Mutations in a minibinder against the putative pre-16S rRNA nuclease of Brucella melitensis

A phenylalanine projects from a helix of the putative pre-16S rRNA nuclease of Brucella melitensis biotype 2, within a site that mixes hydrophobic and charged side chains. Facing it is a 69-residue minibinder made of two helices and an aspartate-rich loop. All structures and binding effects described here are computed, and none is measured.

Target sequence: MATAEIEEIPALLKPGQTVAGLDLGTKTIGLAVSDLGLSFAHPRPVIKRVKFTIDAQVLLKALETDKVGVIVIGLPMNMDGTAGPRVQATRAFVRTMQPLTDLPFVFWDERLSTVAAERALIGMDVSRGKRADRIDSAAAAFILQGALDRLHMMRRNDYDAG

Starting binder sequence: NRIRREFRDLFGRVRRLGGMFRAVVRFFLSDDDDDDDDTAEVLRILFRLFRHRLDSYGREYRDLLRRAQ

The predicted pose of the binder on its target:
């Protein structure tokens, strides 16, 4: 499935489906999922990266369990608008996932919210181990929440425009 | 009007942040009850993250009040 734009999410979701948020790291994939009302993000256990084929199956199983219909993934653009190595890695991850699933991916530009600053705060304080894994899930929840808030703003604008 | 819509949007975001905060705190506390130093560190990081987001909303609120006058 080709990537989609944030504005397309309402049309892509079937009844009973949720939205997932991903924070792709080098050692982990942070994961959060929405409620059915698309109100707020709930963190899920982080996925520890081993190799892509294993990671993909663990991820797809988790998404199936939560009845995810759309995947939002954070795109860590530099503040000056340039794309660094992490952006390239994120795009590559999505490209390799696309043949394995029908689920649409939506890139979320982290400059559109305070996620970049919050990620920096996390990086300053996080020690290694179990604590780091759970903090990575919090980052994913912040990413997803930004997208959910955008969706709420869009629905109000559509209603008011009629 | 537009100002009323912006206030409603802001308060909606504040409400949803509260829901996410409770979910994140519940998630962290569900599985790590044996290490008080790790728990304290996690809570400190969480408070900084949520305070940072709340401060941003506080600035938006003050800007909206100024514009509404």
């Amino acid at each position: 499935m080709a990537t989609a734009e944030i504005e397309e999410i309402p049309a892509l979701l079937k009844p009973g489906q949720t939205v997932a948020g991903l924070d792709l790291g080098t050692k982990t994939i942070g994961l959060a999922v929405s409620d059915l009302g698309l109100s707020f993000a709930h963190p899920r256990p982080v996925i520890k990266r081993v190799k892509f084929t294993i990671d993909a199956q663990v991820l797809l199983k988790a998404l199936e369990t939560d009845k995810v219909g759309v995947i939002v993934i954070g795109l860590p653009m530099n503040m000056d608008g340039t794309a660094g190595p992490r952006v390239q890695a994120t795009r590559a991850f999505v490209r390799t996932m696309q043949p394995l699933t029908d689920l649409p991916f939506v890139f979320w530009d982290e400059r559109l919210s305070t996620v970049a600053a919050e990620r920096a705060l996390i990086g300053m304080d996080v020690s290694r181990g179990k604590r780091a894994d759970r903090i990575d899930s919090a980052a994913a929840a912040f990413i997803l929440q930004g997208a959910l808030d955008r969706l709420h703003m869009m629905r109000r604008n559509d209603y008011d425009a009629g | 009007n537009r100002i009323r819509r912006e206030f409603r949007d802001l308060f909606g975001r504040v409400r949803r942040l509260g829901g996410m905060f409770r979910a994140v705190v519940r998630f962290f506390l569900s599985d790590d009850d044996d290490d008080d130093d790790d728990t304290a560190e996690v809570l400190r990081i969480l408070f900084r993250l949520f305070r940072h987001r709340l401060d941003s909303y506080g600035r938006e609120y003050r800007d909206l009040l100024r514009r509404a006058q």

The phenylalanine is target F142, which meets binder M20, L49 and R53. Binder helix 1 runs from target D160 past D149 to P43 and P45, and helix 2 returns along target R131, D125 and E118. Mutations are always in the binder, and each candidate is made from, and compared with, the best design so far.

V24T, in helix 1, ranks higher than the starting design and is carried forward. Threonine replaces a methyl group of valine with a hydroxyl and rests against target P43 as before. Binder H52 loses contact with target T114, and the contacts do not explain the gain.

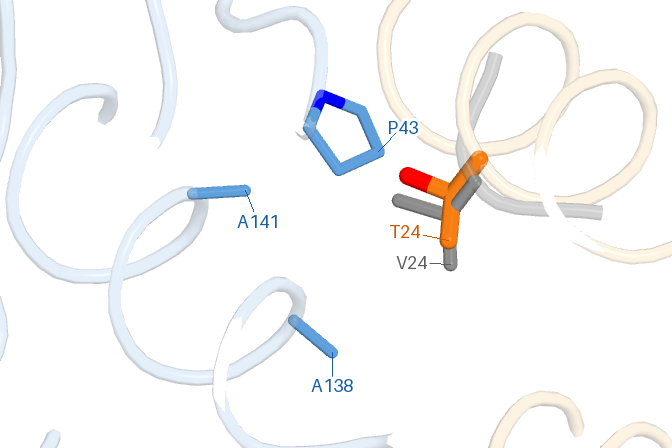
V24T, with the old side chain in gray, the new one in orange and target P43, A138 and A141 in blue. Dashes in these pictures mark polar contacts in a single prediction; the discussion ignores those that don't recur across predictions.

V42I, in helix 2, leaves the ranking about the same and is not kept. Valine lies against target R131 and I135, whereas isoleucine only grazes target R134 and I135, so the extra carbon appears to add no useful packing.

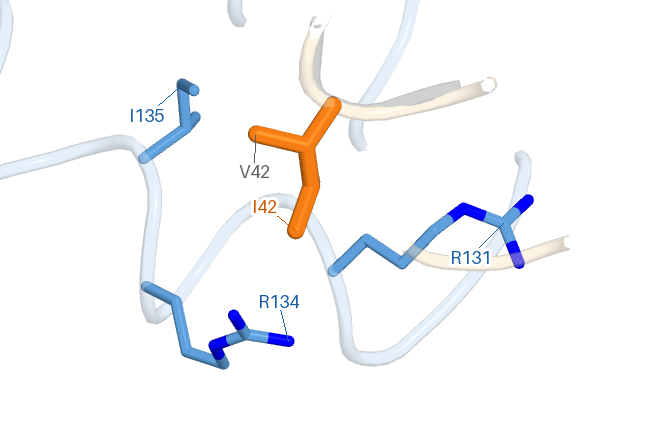
V42I beside target R131, R134 and I135.

The combination of G19R, T24V, T39I and L49I is disfavored by the calculation. In helix 1, R19 settles against target F40 and V24 stays on target P43. In helix 2, position 39 remains at the margin, while I49 retains target E118, I122 and F142 but loses L121. That loss and the reversal of V24T may both contribute.

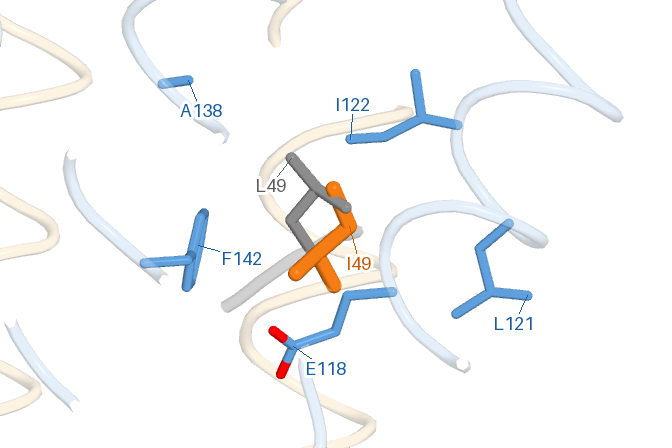
L49I among target E118, L121, I122, A138 and F142.

Y57L, in helix 2, is expected to hurt. Tyrosine only brushes target D149, and leucine has no lasting target contact. Binder F50 also leaves target F142, so the cost may be indirect.

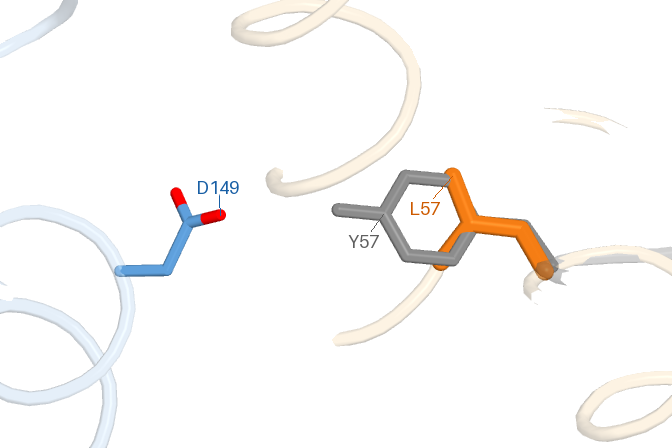
Y57L near target D149.

With D34W in the loop, the modelled interaction is essentially unchanged, and aspartate stays. Tryptophan lies against target R131 and R134 but gives up the salt bridge to R134, which suggests an even exchange of charge pairing for packing.

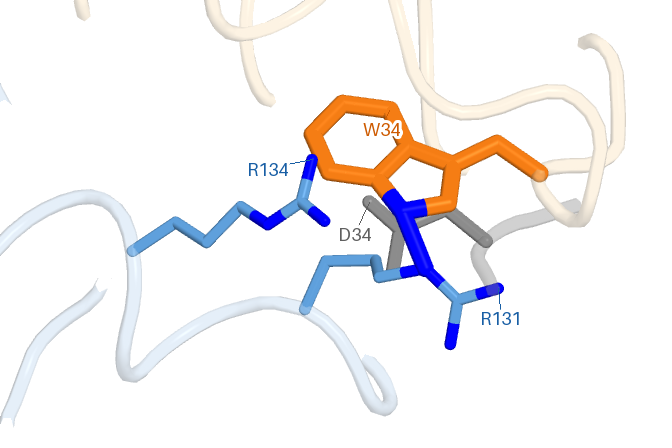
D34W with target R131 and R134.

The T24Y candidate ranks lower. Tyrosine keeps target P43, reaches target S137, A138 and A141, and hydrogen bonds to that helix, while binder D34 loses its salt bridge to target R134. Fitting a large ring here may cost more than the added contacts return.

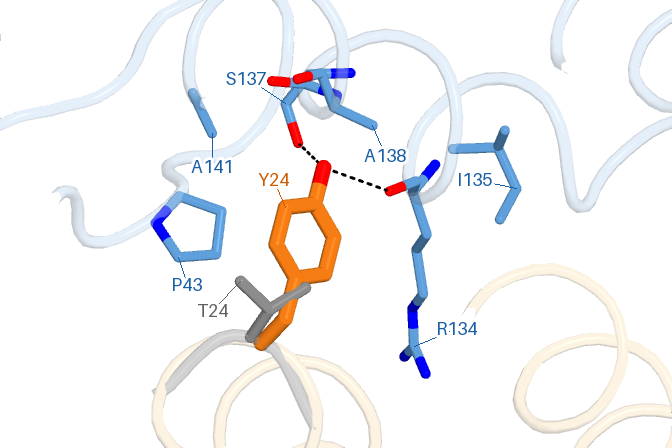
T24Y among target P43, R134, I135, S137, A138 and A141.

Together, R5Y, M20Y, A23N and L46Y rank far lower. Beforehand, binder R5 meets target D160, binder A23 meets target H42, binder L46 skims target A138, and binder M20 nestles among target A41, A141, F142 and Q145. The mutant cannot be placed reliably, so its contacts are unknown. Crowding by a rigid ring at position 20 is plausible, but no mutation is isolated.

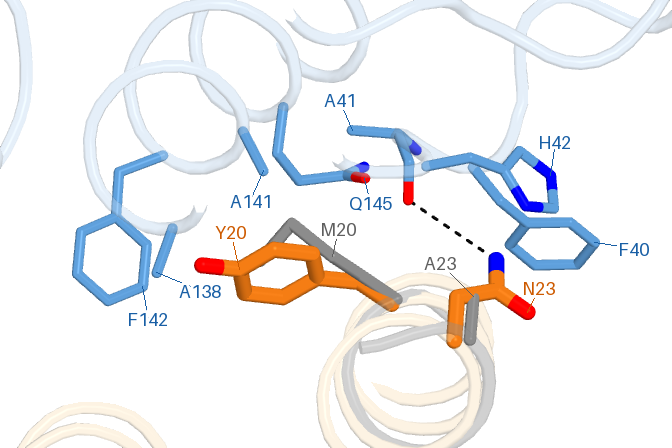
M20Y and A23N with target F40, A41, H42, A141, F142 and Q145.

E41W, in helix 2, is neither favored nor disfavored and is set aside. Glutamate pairs with target R128 but sits near the like charge of target D125. Tryptophan covers target D125, V126, R128 and A132 and hydrogen bonds to the D125 backbone. These gains may be offset by the loss of the R128 pair and of another between binder D31 and target R134.

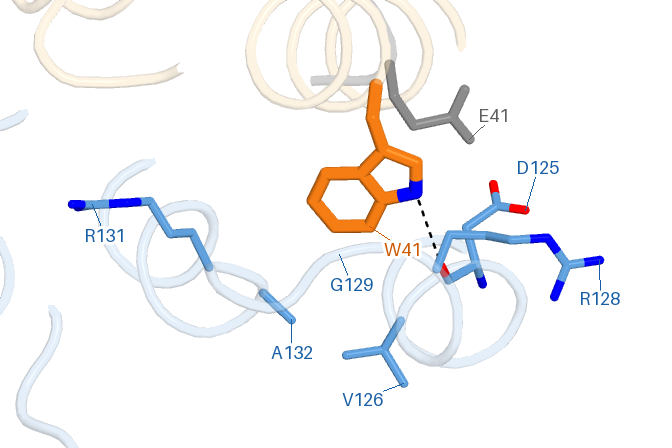
E41W beside target D125, V126, R128, R131 and A132.

R16K, in helix 1, makes the modelled interaction far weaker. Arginine forms a salt bridge with target D149 and lies against target S39 and H152, of which lysine keeps only S39. Because the charge is conserved, the reach and flat, hydrogen-bonding guanidinium group of arginine are probably what this position needs.

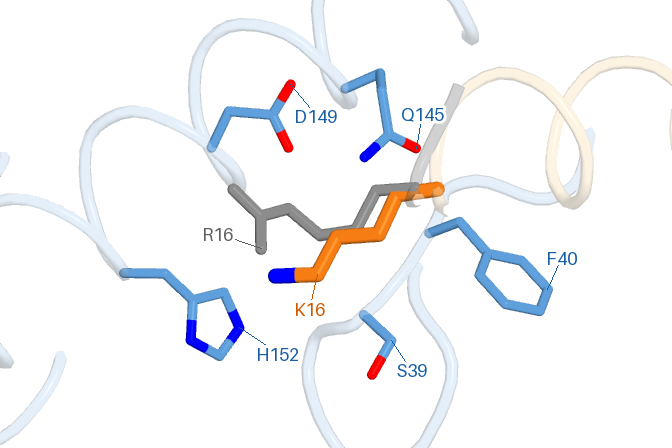
R16K with target S39, F40, Q145, D149 and H152.

A candidate carrying T24V, V42I, L49M and F50Y ranks about level and is not adopted. Binder V24 holds target P43, and binder I42 exchanges target R131 for R134. Binder M49 loses target L121, and Y50 sits more loosely on target F142 than phenylalanine does. Since valine at position 24 ranks below threonine on its own, opposing effects may be hidden in this group.

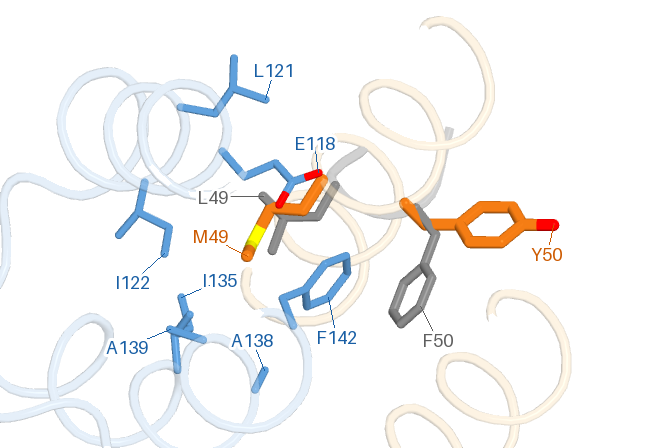
L49M and F50Y among target E118, L121, I122, A138 and F142.

G19V, A23F, D31S and V42I together rank higher, giving a new best design so far that also retains T24. In helix 1, V19 rests on target F40, which glycine scarcely reaches, and F23 spans target F40 and H42, where alanine meets only H42. Loop residue S31 replaces a salt bridge to target R134 with a hydrogen bond, and binder I42 contacts target R134 and I135. Covering the two target rings is a reasonable explanation, especially as V42I alone is neutral, but the credit belongs to the set.

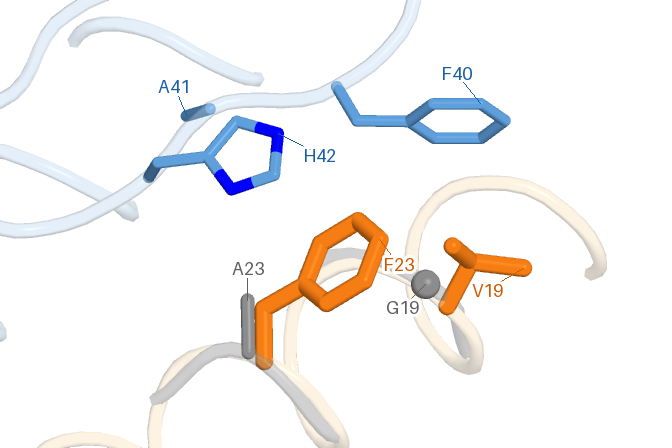
A23F and G19V beside target F40, A41 and H42.

The loop mutation D33E makes no clear difference to the ranking and is dropped. Aspartate has no stable target contact, while the longer glutamate forms a salt bridge with target R134. Binder I42 comes away from target R134 and I135, perhaps cancelling any benefit.

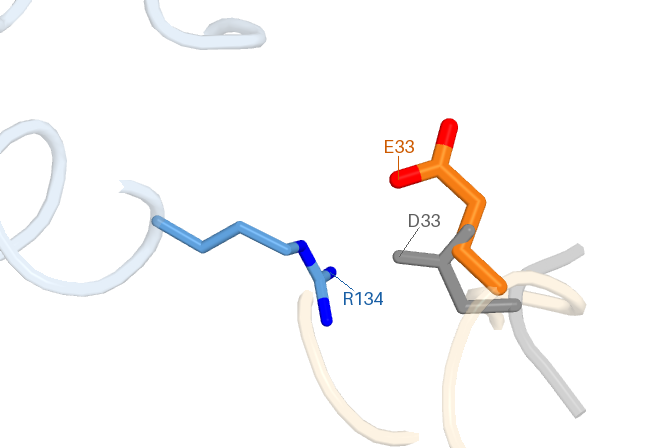
D33E near target R134.

L65R, late in helix 2, is expected neither to help nor to hurt, so leucine remains. Neither side chain stays in contact with the target, consistent with a position outside the interface.

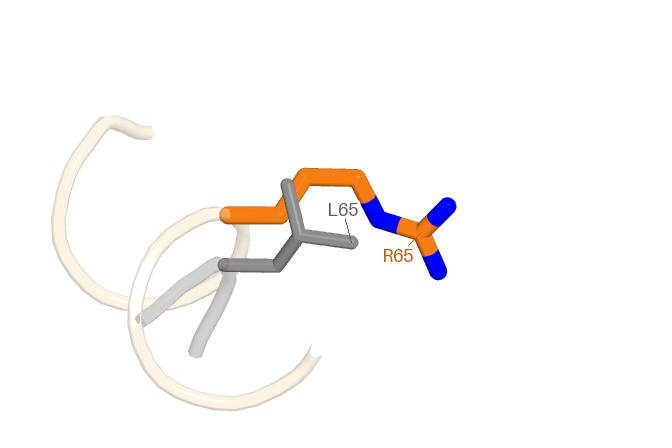
L65R, with no target residue close enough to be drawn.

Combining R8E, D33E, D36P and F50Y leaves the modelled interaction much as it was, and none is retained. In helix 1, E8 turns a like-charge encounter with target R156 into a salt bridge. Binder E33 and P36 make no persistent contact, and either ring at position 50 only skims target F142. Binder I42 again loses target R134 and I135, which may offset the better charge match.

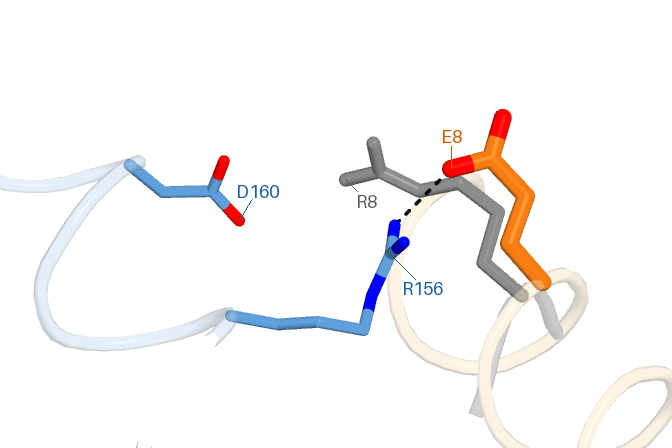
R8E with target R156 and D160.

The calculation disfavors R53M, in helix 2. Arginine forms a salt bridge with target E118 and hydrogen bonds to target T114 and the backbone of F142. Methionine keeps only the packing against F142, suggesting that the polar head of arginine supplies something a nonpolar chain cannot.

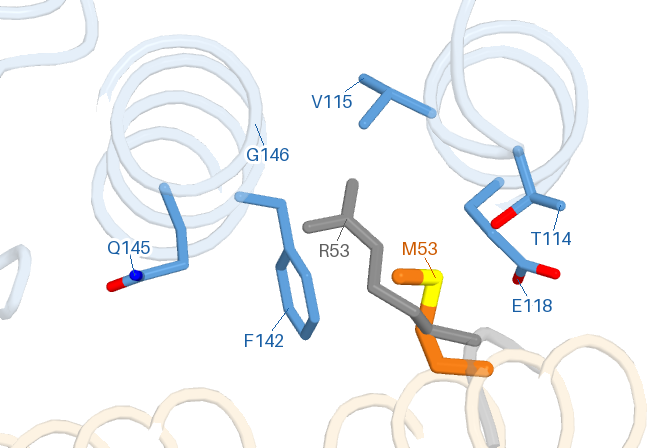
R53M among target T114, V115, E118, F142, Q145 and G146.

With F27V, near the end of helix 1, the modelled interaction gets weaker. Phenylalanine lies across target P43, R44 and P45, whereas valine leaves this stretch and merely grazes target R134. Aromatic rings pack well against proline, and valine is probably too short to substitute.

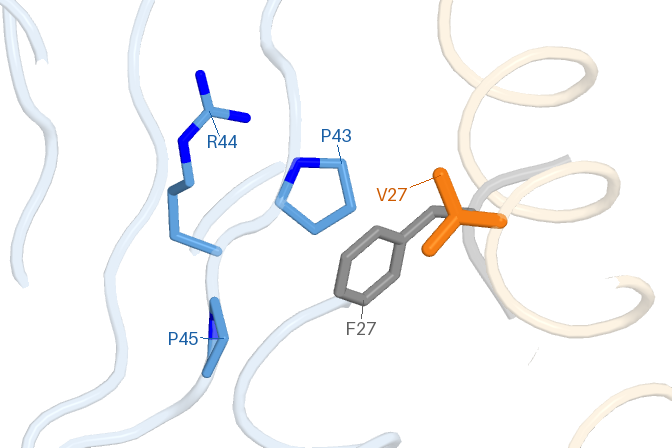
F27V beside target P43, R44 and P45.

F21Y, I45T and L49M are jointly favored by the calculation, and all are carried forward. In helix 2, T45 keeps the contacts of isoleucine with target D125 and I135, adding target I122 and a hydrogen bond to D125. Binder M49 keeps target E118, I122 and F142 and adds L121 and A138. Position 21 in helix 1 has no regular target contact in either form. Flexible methionine may fill this hydrophobic patch better, but it makes neither added contact in the earlier, neutral combination, so any benefit may depend on its neighbors.

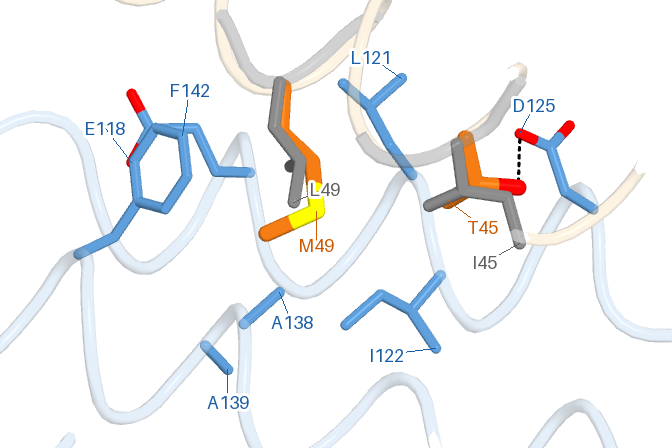
L49M and I45T among target E118, L121, I122, D125, A138 and F142.

The set R5S, R13W, I42E and Y57K is expected to hurt greatly. Binder S5 trades target D160 for a hydrogen bond to target R156, W13 adds one to target D149, and K57 loses the light contact of tyrosine with D149. Binder E42 pairs with target R134 but brings a charge against nonpolar target A132 and I135. Binder T45 and M49 also lose target I122 and E118, respectively. Partial burial of a charge and looser packing along helix 2 could outweigh the new polar bonds, though the mutations cannot be separated.

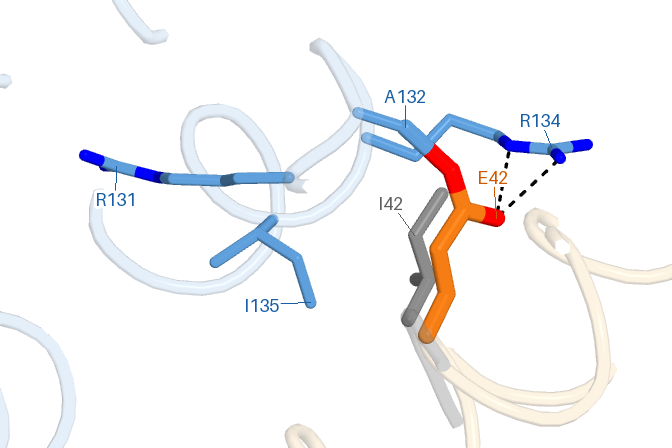
I42E with target R131, A132, R134 and I135.

R8W ranks about the same and is not kept. Tryptophan removes the like charge near target R156 but touches that residue more lightly than arginine does. Along with the R8E combination, this suggests that the repulsion costs little.

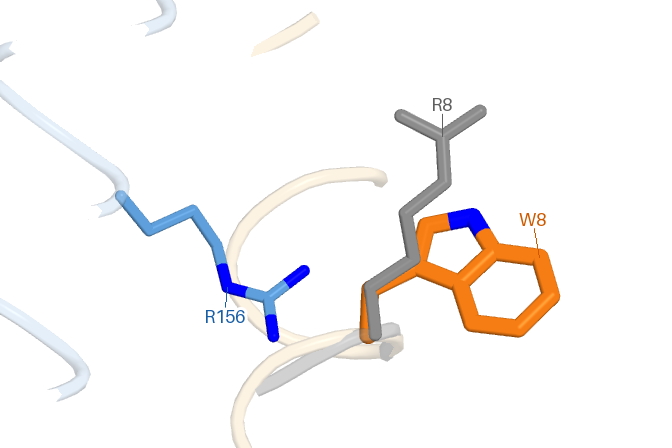
R8W near target R156.

The best design overall carries G19V, F21Y, A23F, V24T, D31S, V42I, I45T and L49M. It ranks far higher than the starting design, and its interface is predicted with confidence.

Final binder sequence: NRIRREFRDLFGRVRRLGVMYRFTVRFFLSSDDDDDDDTAEILRTLFRMFRHRLDSYGREYRDLLRRAQ

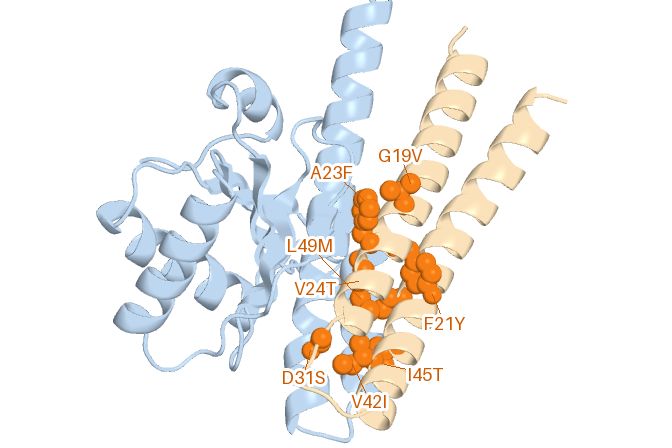
The final complex, with the target in pale blue, the binder in pale orange and side chains that differ from the start as orange spheres.

Against this target, the predictions favor arginine at binder position 16 to pair with target D149, arginine at 53 to pair with target E118, and phenylalanine at 27 across target P43 to P45. At position 24 they prefer small, polar threonine to valine or tyrosine. Single mutations support each of these choices. Evidence from combinations favors valine at 19 and phenylalanine at 23 over target F40 and H42, threonine at 45 beside target D125, and methionine at 49 among target L121, I122 and F142. It also suggests keeping methionine at 20 and a nonpolar residue at 42.

The predictions argue against lysine at 16, a bulky ring at 24, a short side chain at 27, loss of the polar head at 53 and leucine in place of tyrosine at 57. Extra salt bridges or tryptophans at the edges of the site bring no clear predicted gain.